How do you get a grip on the edge of a β-sheet? Its backbone offers hydrogen bonds, but water offers those too, and the side chains around it mix greasy patches with polar and charged groups. That is the problem posed by our target, an ACT domain-containing protein from the PVC group of bacteria, and we approach it with a 74-residue minibinder.

Here is the target: MQFKIEKVDVWMGMAADKPGALGEMLERISKAGAQLEFIFARPAGKDQAVFFLAPVKGTAVLKAARTMGIKKSEQMVSFRIHGPDRAGLGAKIACAMGSEGINISGFSGMTMAKQCLGYMGVNKKDAARAQKILKKILQP

And here is the starting binder: NEAAEVFKLYEAMRRTGKLPKDATEIYRDDKTRIGIYRFDHGSLTVFVLAPEDDDGKPRVSFLTFFNNDDDLDS

Predicted complex (target, then binder):
């Protein structure tokens, strides 16, 4: 099994910073057929949270996203990394990014059944360099 | 760097079944016994999911972290 690396757009929106608000948003977009693999949220001012999610694709999902005010991020992109579970791989990638001055804005991932799947978020200005580093590490 | 340290912590938690001492349980599903735990590492906010294994010990399987001071919100 080889590593697959895919550049994936990150989508963002706002929700009330209260219990259940993020869950209601997720339920709505899931009803439209979204199968999200990446999500995180953080406070974004008074009583608001910004959230980031991926992937957002398909006609019904895109229509639902628009009605919910969910838009493609202009500043963040992610790399979807899928492949065999290797000890120390995450740290190796993070060290390489730091050595090149590339900030990891966010990460979400899991390990199961000797495989890993993760999304690494970076500023779009760093995407080309980040991709080269990932390929060097994962697809030598 | 802080992200590399978080990945090392994640692997240690998976290996040992022990969470950081300052981890806070923010959610637990009573049926599945899956817990979500939060801790800080430097400027990063870190979340892990830890379903219990057959021995009742946490089995860490998901990692999420983000930088609180990132300016990608606009």
């Amino acid at each position: 099994m080889q590593f697959k690396i895919e550049k994936v757009d990150v989508w963002m929106g706002m929700a009330a910073d209260k219990p259940g608000a993020l869950g209601e948003m997720l339920e709505r977009i899931s009803k439209a057929g979204a199968q999200l693999e990446f999500i995180f949220a953080r406070p974004a001012g008074k009583d608001q949270a910004v959230f980031f999610l991926a992937p957002v694709k398909g006609t019904a999902v895109l229509k639902a996203a628009r009605t919910m005010g969910i838009k493609k991020s202009e500043q963040m992109v992610s790399f979807r990394i899928h492949g065999p579970d290797r000890a120390g791989l995450g740290a190796k990638i993070a060290c390489a990014m730091g050595s090149e001055g590339i900030n990891i804005s966010g990460f979400s991932g899991m390990t199961m059944a000797k495989q890993c799947l993760g999304y690494m978020g970076v500023n779009k200005k760093d995407a080309a360099r980040a991709q080269k580093i990932l390929k060097k590490i994962l697809q030598p | 760097n802080e992200a590399a340290e978080v990945f090392k912590l994640y692997e240690a938690m998976r290996r040992t079944g022990k969470l950081p001492k300052d981890a806070t349980e923010i959610y637990r599903d009573d049926k599945t016994r899956i817990g979500i735990y939060r801790f800080d590492h430097g400027s990063l906010t870190v979340f892990v999911l830890a379903p219990e294994d057959d021995d009742g010990k946490p089995r860490v399987s998901f990692l999420t972290f983000f930088n609180n001071d990132d300016d990608l919100d606009s």

Every structure and binding effect you will meet is a computed prediction, however plausible, and none has been measured.

The binder lays its fourth strand along the target's strand from Ser105 to Thr111. Its first helix rests against the target helix carrying Gly90, Ala91 and Ala94, and its tail runs past the target's Arg42 and Gln75. Each mutant is built from, and compared with, the best design so far, which I call the parent. The residues we change always belong to the binder, and the partners they touch belong to the target.

We begin with F65A/L72R/S74H. Phe65, on the strand, packs against the target's Ile104 and Phe107 and pairs with the Phe107 backbone. In the tail, Leu72 lies against Gln75, Met76 and Asn123, and Ser74 hydrogen-bonds to Gln75. Predicted affinity after these changes stands below the parent's. The model cannot place this mutant reliably, so we have no new contacts to read. Giving up an aromatic ring and a leucine probably costs hydrophobic packing, though we cannot divide the blame.

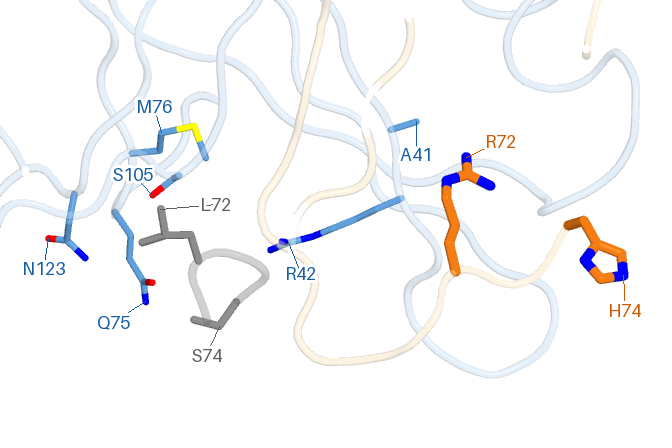
L72R and S74H, laid onto the parent's pose near the target's Arg42, Gln75, Met76 and Asn123, with old side chains gray, new ones orange and target residues blue. Here and below, any dashes link polar atoms that lie close in one sampled model; the text follows the consensus of the predictions, so the two can differ.

Now take N1R/N67P/D71S. Asn1 hydrogen-bonds to the backbone of the target's Ala94, Asn67 uses its own backbone to bond with Ser105 and Arg42, and Asp71 only grazes Gln75. Set against the parent, the prediction is much weaker binding. No trustworthy pose emerges. My suspect is the proline, which has no amide hydrogen to donate and fits poorly into a paired strand, but it has not been tested alone.

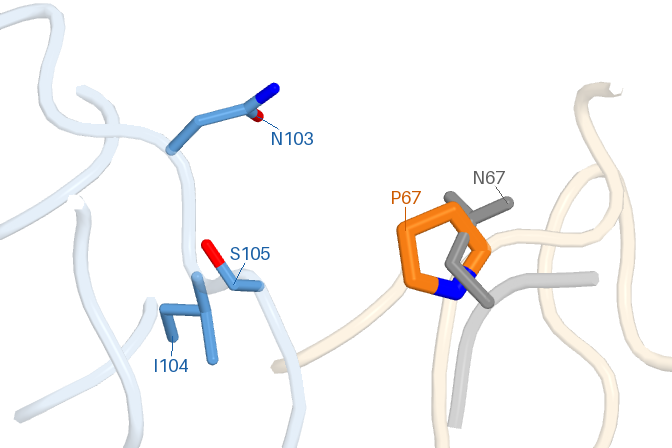
N67P beside the target's Asn103, Ile104 and Ser105.

In S61T/F62V/D70Q, we change Ser61, which pairs backbone to backbone with the target's Thr111, and Phe62, which rests on Met110. We also change Asp70, which hydrogen-bonds to Arg42, Asn103 and Ser105. By the model's reckoning, this mutant binds about as well as the parent. Thr61 keeps the pairing, while Val62 and Gln70 merely brush the target. The binder's Ala4 gains packing on Cys95, but its Leu72 leaves Asn123 and its Asp73 loses a salt bridge to Arg42. Perhaps those lost contacts are worth little, or the strand-friendly threonine and valine make up for them.

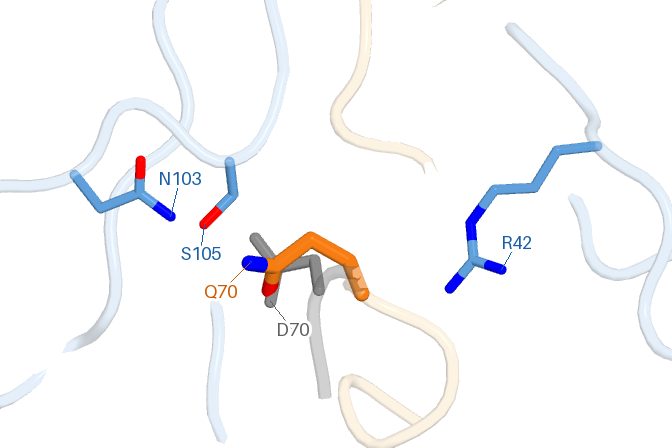
D70Q with the target's Arg42, Asn103 and Ser105.

Let's move to the helix, with N1K/F7D/Y10W. Asn1 has its bond to Ala94, Phe7 nestles among the target's Gly90, Ala91, Ala94 and Phe107, and Tyr10 hydrogen-bonds to Thr111. Against the target, this mutant is predicted to perform far worse than the parent. Its placement is too uncertain to interpret, but think about what aspartate faces at position 7. A carboxylate would have to shed water in a nonpolar hollow, which could well account for much of the loss.

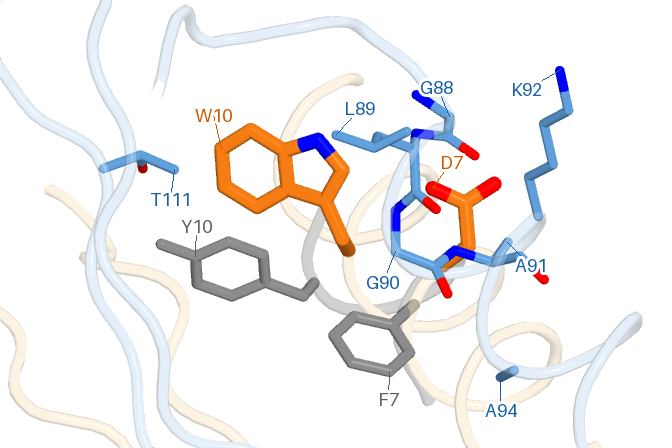
F7D and Y10W, laid onto the parent's pose, with the target's Gly90, Ala91, Ala94 and Thr111 among the residues drawn.

What about A4V/F7M/E11V? Ala4 lightly touches the target's Ala91, Ala94 and Cys95, and Phe7 occupies the hollow we just saw. Glu11 lies on Ala87 and hydrogen-bonds to the Gly88 backbone. Given these changes, the model expects greatly diminished binding, and it settles on no convincing complex. Greasiness alone is evidently not enough. Methionine lacks a flat ring, valine cannot make the glutamate's hydrogen bond, and valines sit uneasily in helices, so any of these could contribute.

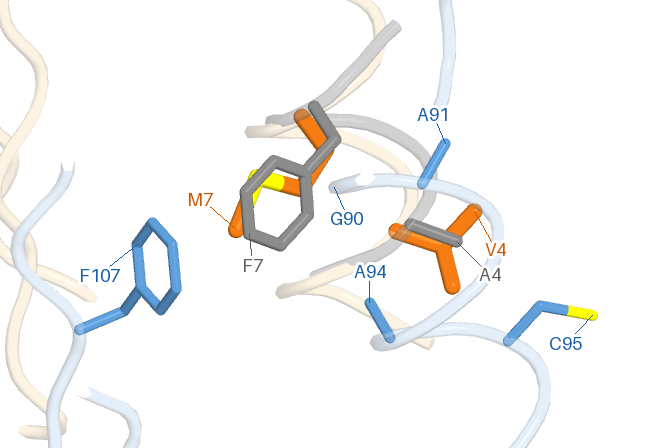
F7M and A4V against the target's Gly90, Ala91, Ala94, Cys95 and Phe107.

F65Y adds just a hydroxyl to the ring that packs on the target's Ile104 and Phe107. Computed affinity after F65Y falls below the parent's. There is no dependable structure, but here the loss belongs to one position. I infer a snug, nonpolar site, with either no room or no partner for the hydroxyl.

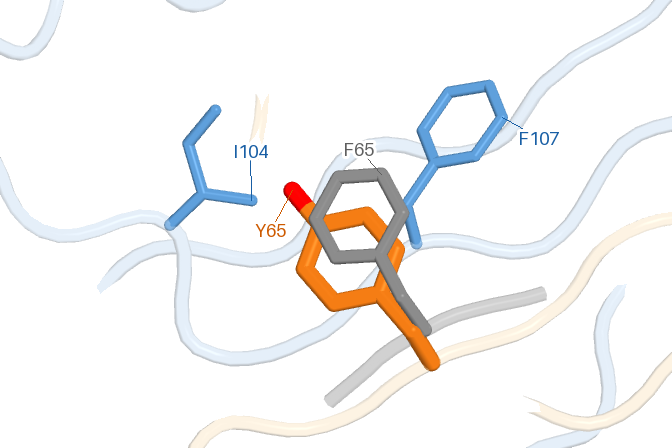
F65Y next to the target's Ile104 and Phe107.

Y10F does the reverse chemistry, removing the hydroxyl from the tyrosine that hydrogen-bonds to the target's Thr111. Y10F versus the parent comes out roughly equivalent in predicted binding. Phe10 makes no lasting contact with the target, so that bond seems to be worth little, perhaps because water serves Thr111 equally well. We keep the tyrosine.

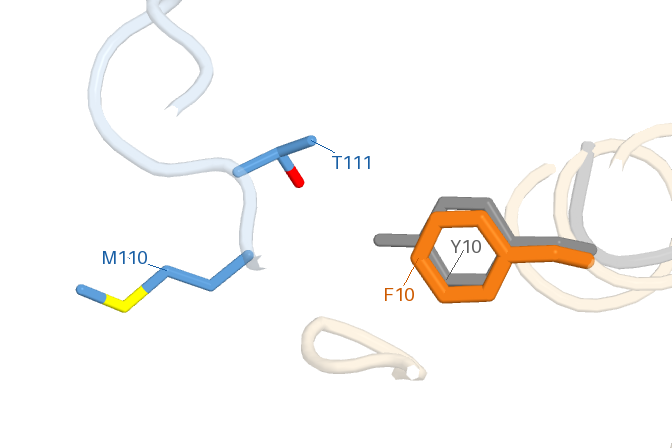
Y10F near the target's Met110 and Thr111.

Consider F7H/L63F/D71Y. Phe7 sits in its hollow, Leu63 packs on the target's Phe107 and pairs with the Gly109 backbone, and Asp71 skims Gln75. The model reckons this mutant about as good a binder as the parent. His7 still packs on Gly90, Ala91 and Phe107, though no longer on Ala94. Phe63 keeps the pairing and adds packing on Gly109, while Tyr71 reaches Arg42, Met76 and Ser105. Hydrogen bonds shift as well: the binder's Thr64 gains one to Phe107, and its Asn67 loses the pairing with Ser105. A flat ring may be what position 7 needs, although gains at 63 or 71 could be hiding a cost. We stay with the parent.

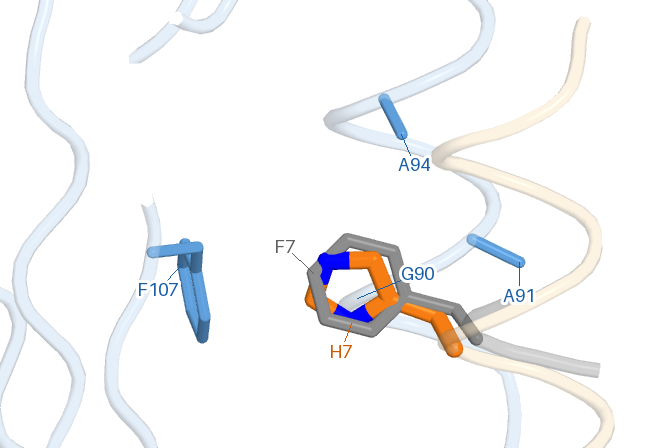
F7H among the target's Gly90, Ala91, Ala94 and Phe107.

With F65V, we return to the phenylalanine lying on the target's Ile104 and Phe107. This mutant is predicted to perform far worse against the target than the parent does, and no credible pose is found. Valine is hydrophobic and comfortable in strands, but probably cannot fill the space. Alongside the alanine and tyrosine results, this suggests a site that wants both the shape and the nonpolar character of phenylalanine.

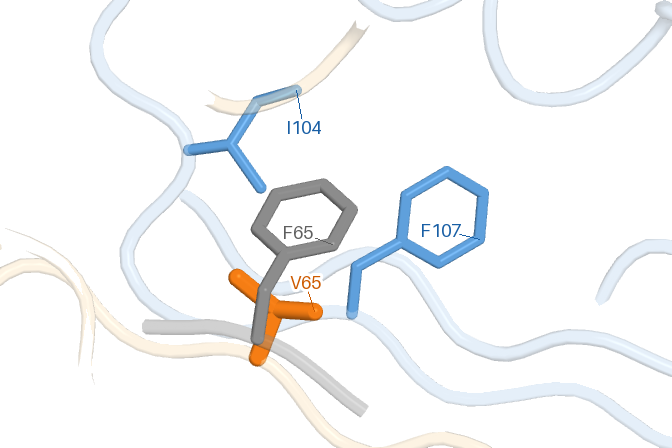
F65V with the target's Ile104 and Phe107.

A4V/L63W/D73E enlarges three side chains: Ala4 at the rim of the target helix, Leu63 on the target's Phe107, and Asp73, which forms the salt bridge with Arg42. Here the model would expect diminished binding, and it leaves the arrangement unresolved. Tryptophan may overcrowd a spot that accepted phenylalanine. But Val4 has now appeared in two weaker mutants, so it is a suspect too.

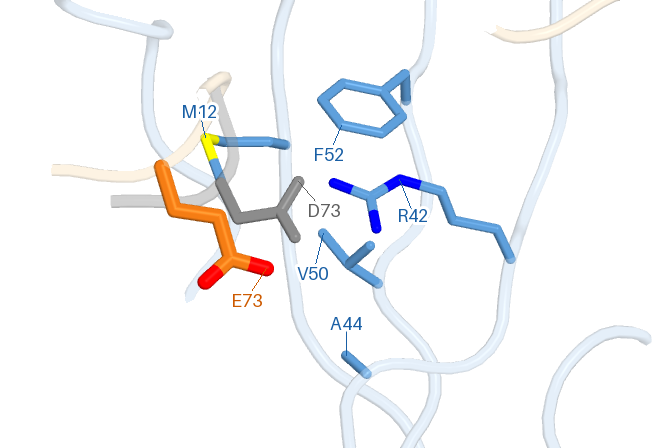
D73E near the target's Met12, Arg42 and Phe52.

In A3V/F7R/F62M, Ala3 starts out just within reach of the target's Ala94 and Ile104, Phe7 is in the hollow, and Phe62 is on Met110. Predicted affinity after the changes stands far below the parent's. Again we lack a usable structure. Arginine would bring a charge into the nonpolar hollow, as aspartate did, and that seems the likeliest cause, especially since position 62 has already tolerated losing its ring.

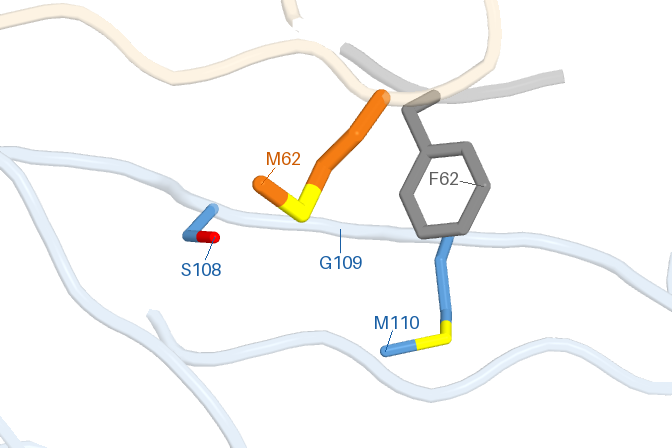
F62M beside the target's Ser108, Gly109 and Met110.

E11P replaces the helix glutamate that touches the target's Ala87 and bonds to the Gly88 backbone. Compared with the parent, the prediction is weaker. The pose is in doubt, but proline cannot supply that side-chain hydrogen bond, and it may also distort the helix that presents the binder's Phe7.

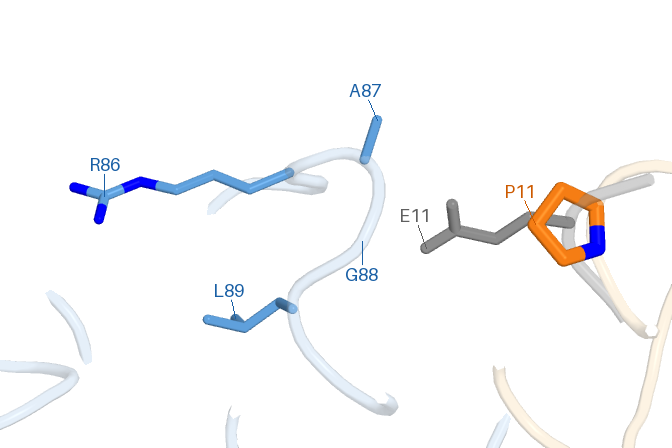
E11P by the target's Arg86, Ala87, Gly88 and Leu89.

E11D/F62V/F66Y changes that same glutamate, along with Phe62 on the target's Met110 and Phe66 on Phe40 and Arg42. By the model's reckoning, this is a stronger binder, and it becomes our parent. Asp11 gives up the packing on Ala87 but keeps the bond to Gly88, something neither valine nor proline could do. Val62 only brushes Gly109 and Met110, and Tyr66 packs where the phenylalanine did. The contacts do not explain the gain, and no single change can claim it.

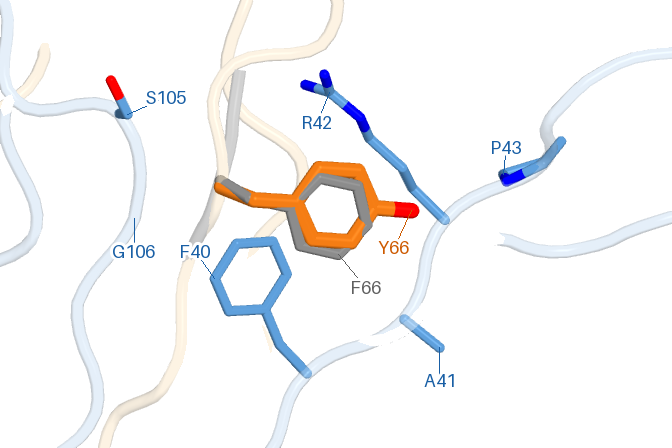
F66Y with target residues including Phe40, Arg42 and Ser105.

V60P alters a loop residue just before the pairing strand, one with no persistent target contact. Against the target, this mutant is predicted to perform better than the parent, so we carry it forward. Pro60 scarcely reaches the target's Thr111, so packing is an unlikely explanation. Proline may instead stiffen the entry to the strand, holding it ready to pair.

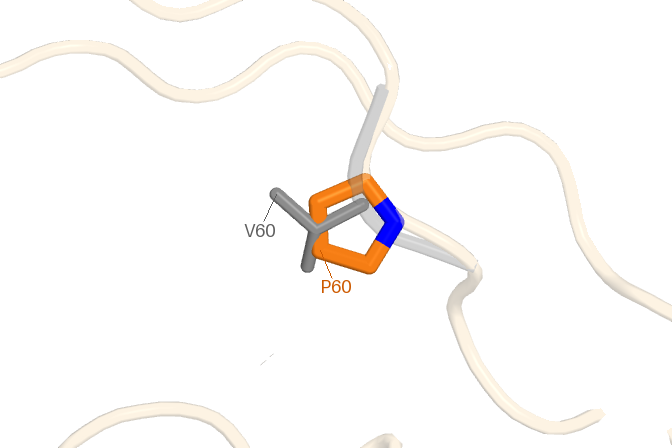
V60P, with no target residue near enough to be drawn.

D71L changes the tail aspartate that makes only glancing contact with the target's Gln75. Given D71L, the model expects greatly improved binding, and this is the new parent. Leu71 packs on Arg42, and its neighbours adjust. The binder's Leu72 gains a backbone hydrogen bond to Arg42, Asn67 packs on Ser105, and Asp70 trades its bond to Asn103 for packing there while losing its packing on Ser105. Notice that removing a negative charge helps beside an arginine. Arginine has a long hydrocarbon stem, and leucine probably covers it and steadies the tail. Tyrosine reached Arg42 too, but its accompanying changes may have masked any benefit.

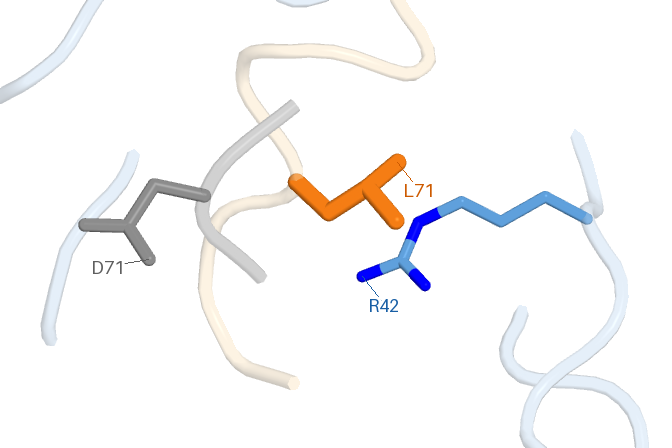
D71L against the target's Arg42.

R38E/D40R/L49E rearranges charges on the binder's second and third strands, where none of the original residues holds onto the target. Predicted affinity after these changes stands about level with the parent's. The new side chains also stay clear of the target, which presumably explains the indifference, and we leave them out.

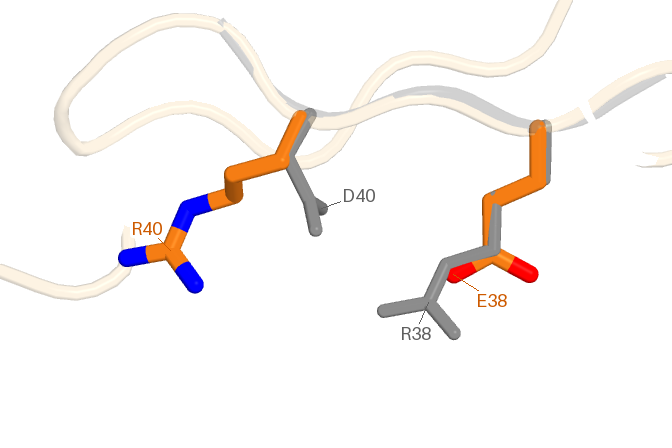
R38E and D40R, with no target residue close enough to show.

So the best design overall carries E11D/V60P/F62V/F66Y/D71L. It is predicted to bind far better than the starting design, with a confidently modelled interface.

Here is its sequence: NEAAEVFKLYDAMRRTGKLPKDATEIYRDDKTRIGIYRFDHGSLTVFVLAPEDDDGKPRPSVLTFYNNDDLLDS

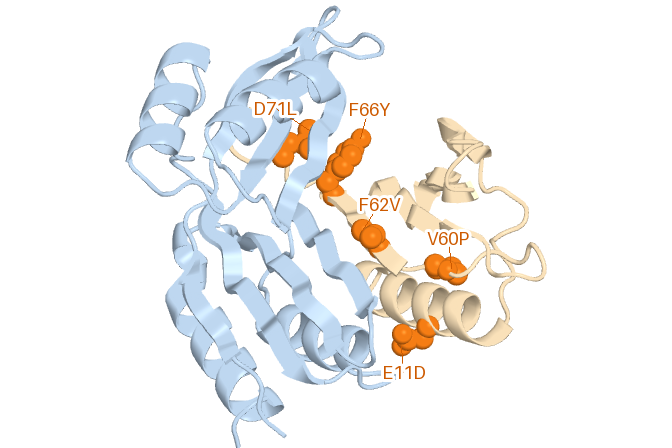
The whole final complex, with the target pale blue, the binder pale orange and the side chains that differ from the start as orange spheres.

What, then, does this target want? The predictions favor a binder strand, positions 61 to 67, paired with the target's Ser105 to Thr111, with proline just ahead of it at 60. They favor hydrophobic side chains gathered around the target's Phe107: phenylalanine at 65, leucine or possibly phenylalanine at 63, and a flat, uncharged ring at 7. The best design also has a carboxylate at 11 bonding to the Gly88 backbone, and an aromatic ring at 66 over Phe40 and Arg42. In the tail, the model clearly prefers leucine to aspartate at 71, against Arg42, with Leu72 lying on Gln75 and Met76. The hydroxyl at 10 and the ring at 62 look dispensable. Avoid shrinking Phe65 or adding a hydroxyl to it, and avoid proline at 11. On the weaker evidence of combined changes, the predictions also discourage a charge at 7, valine at 4, tryptophan at 63 and proline within the pairing strand.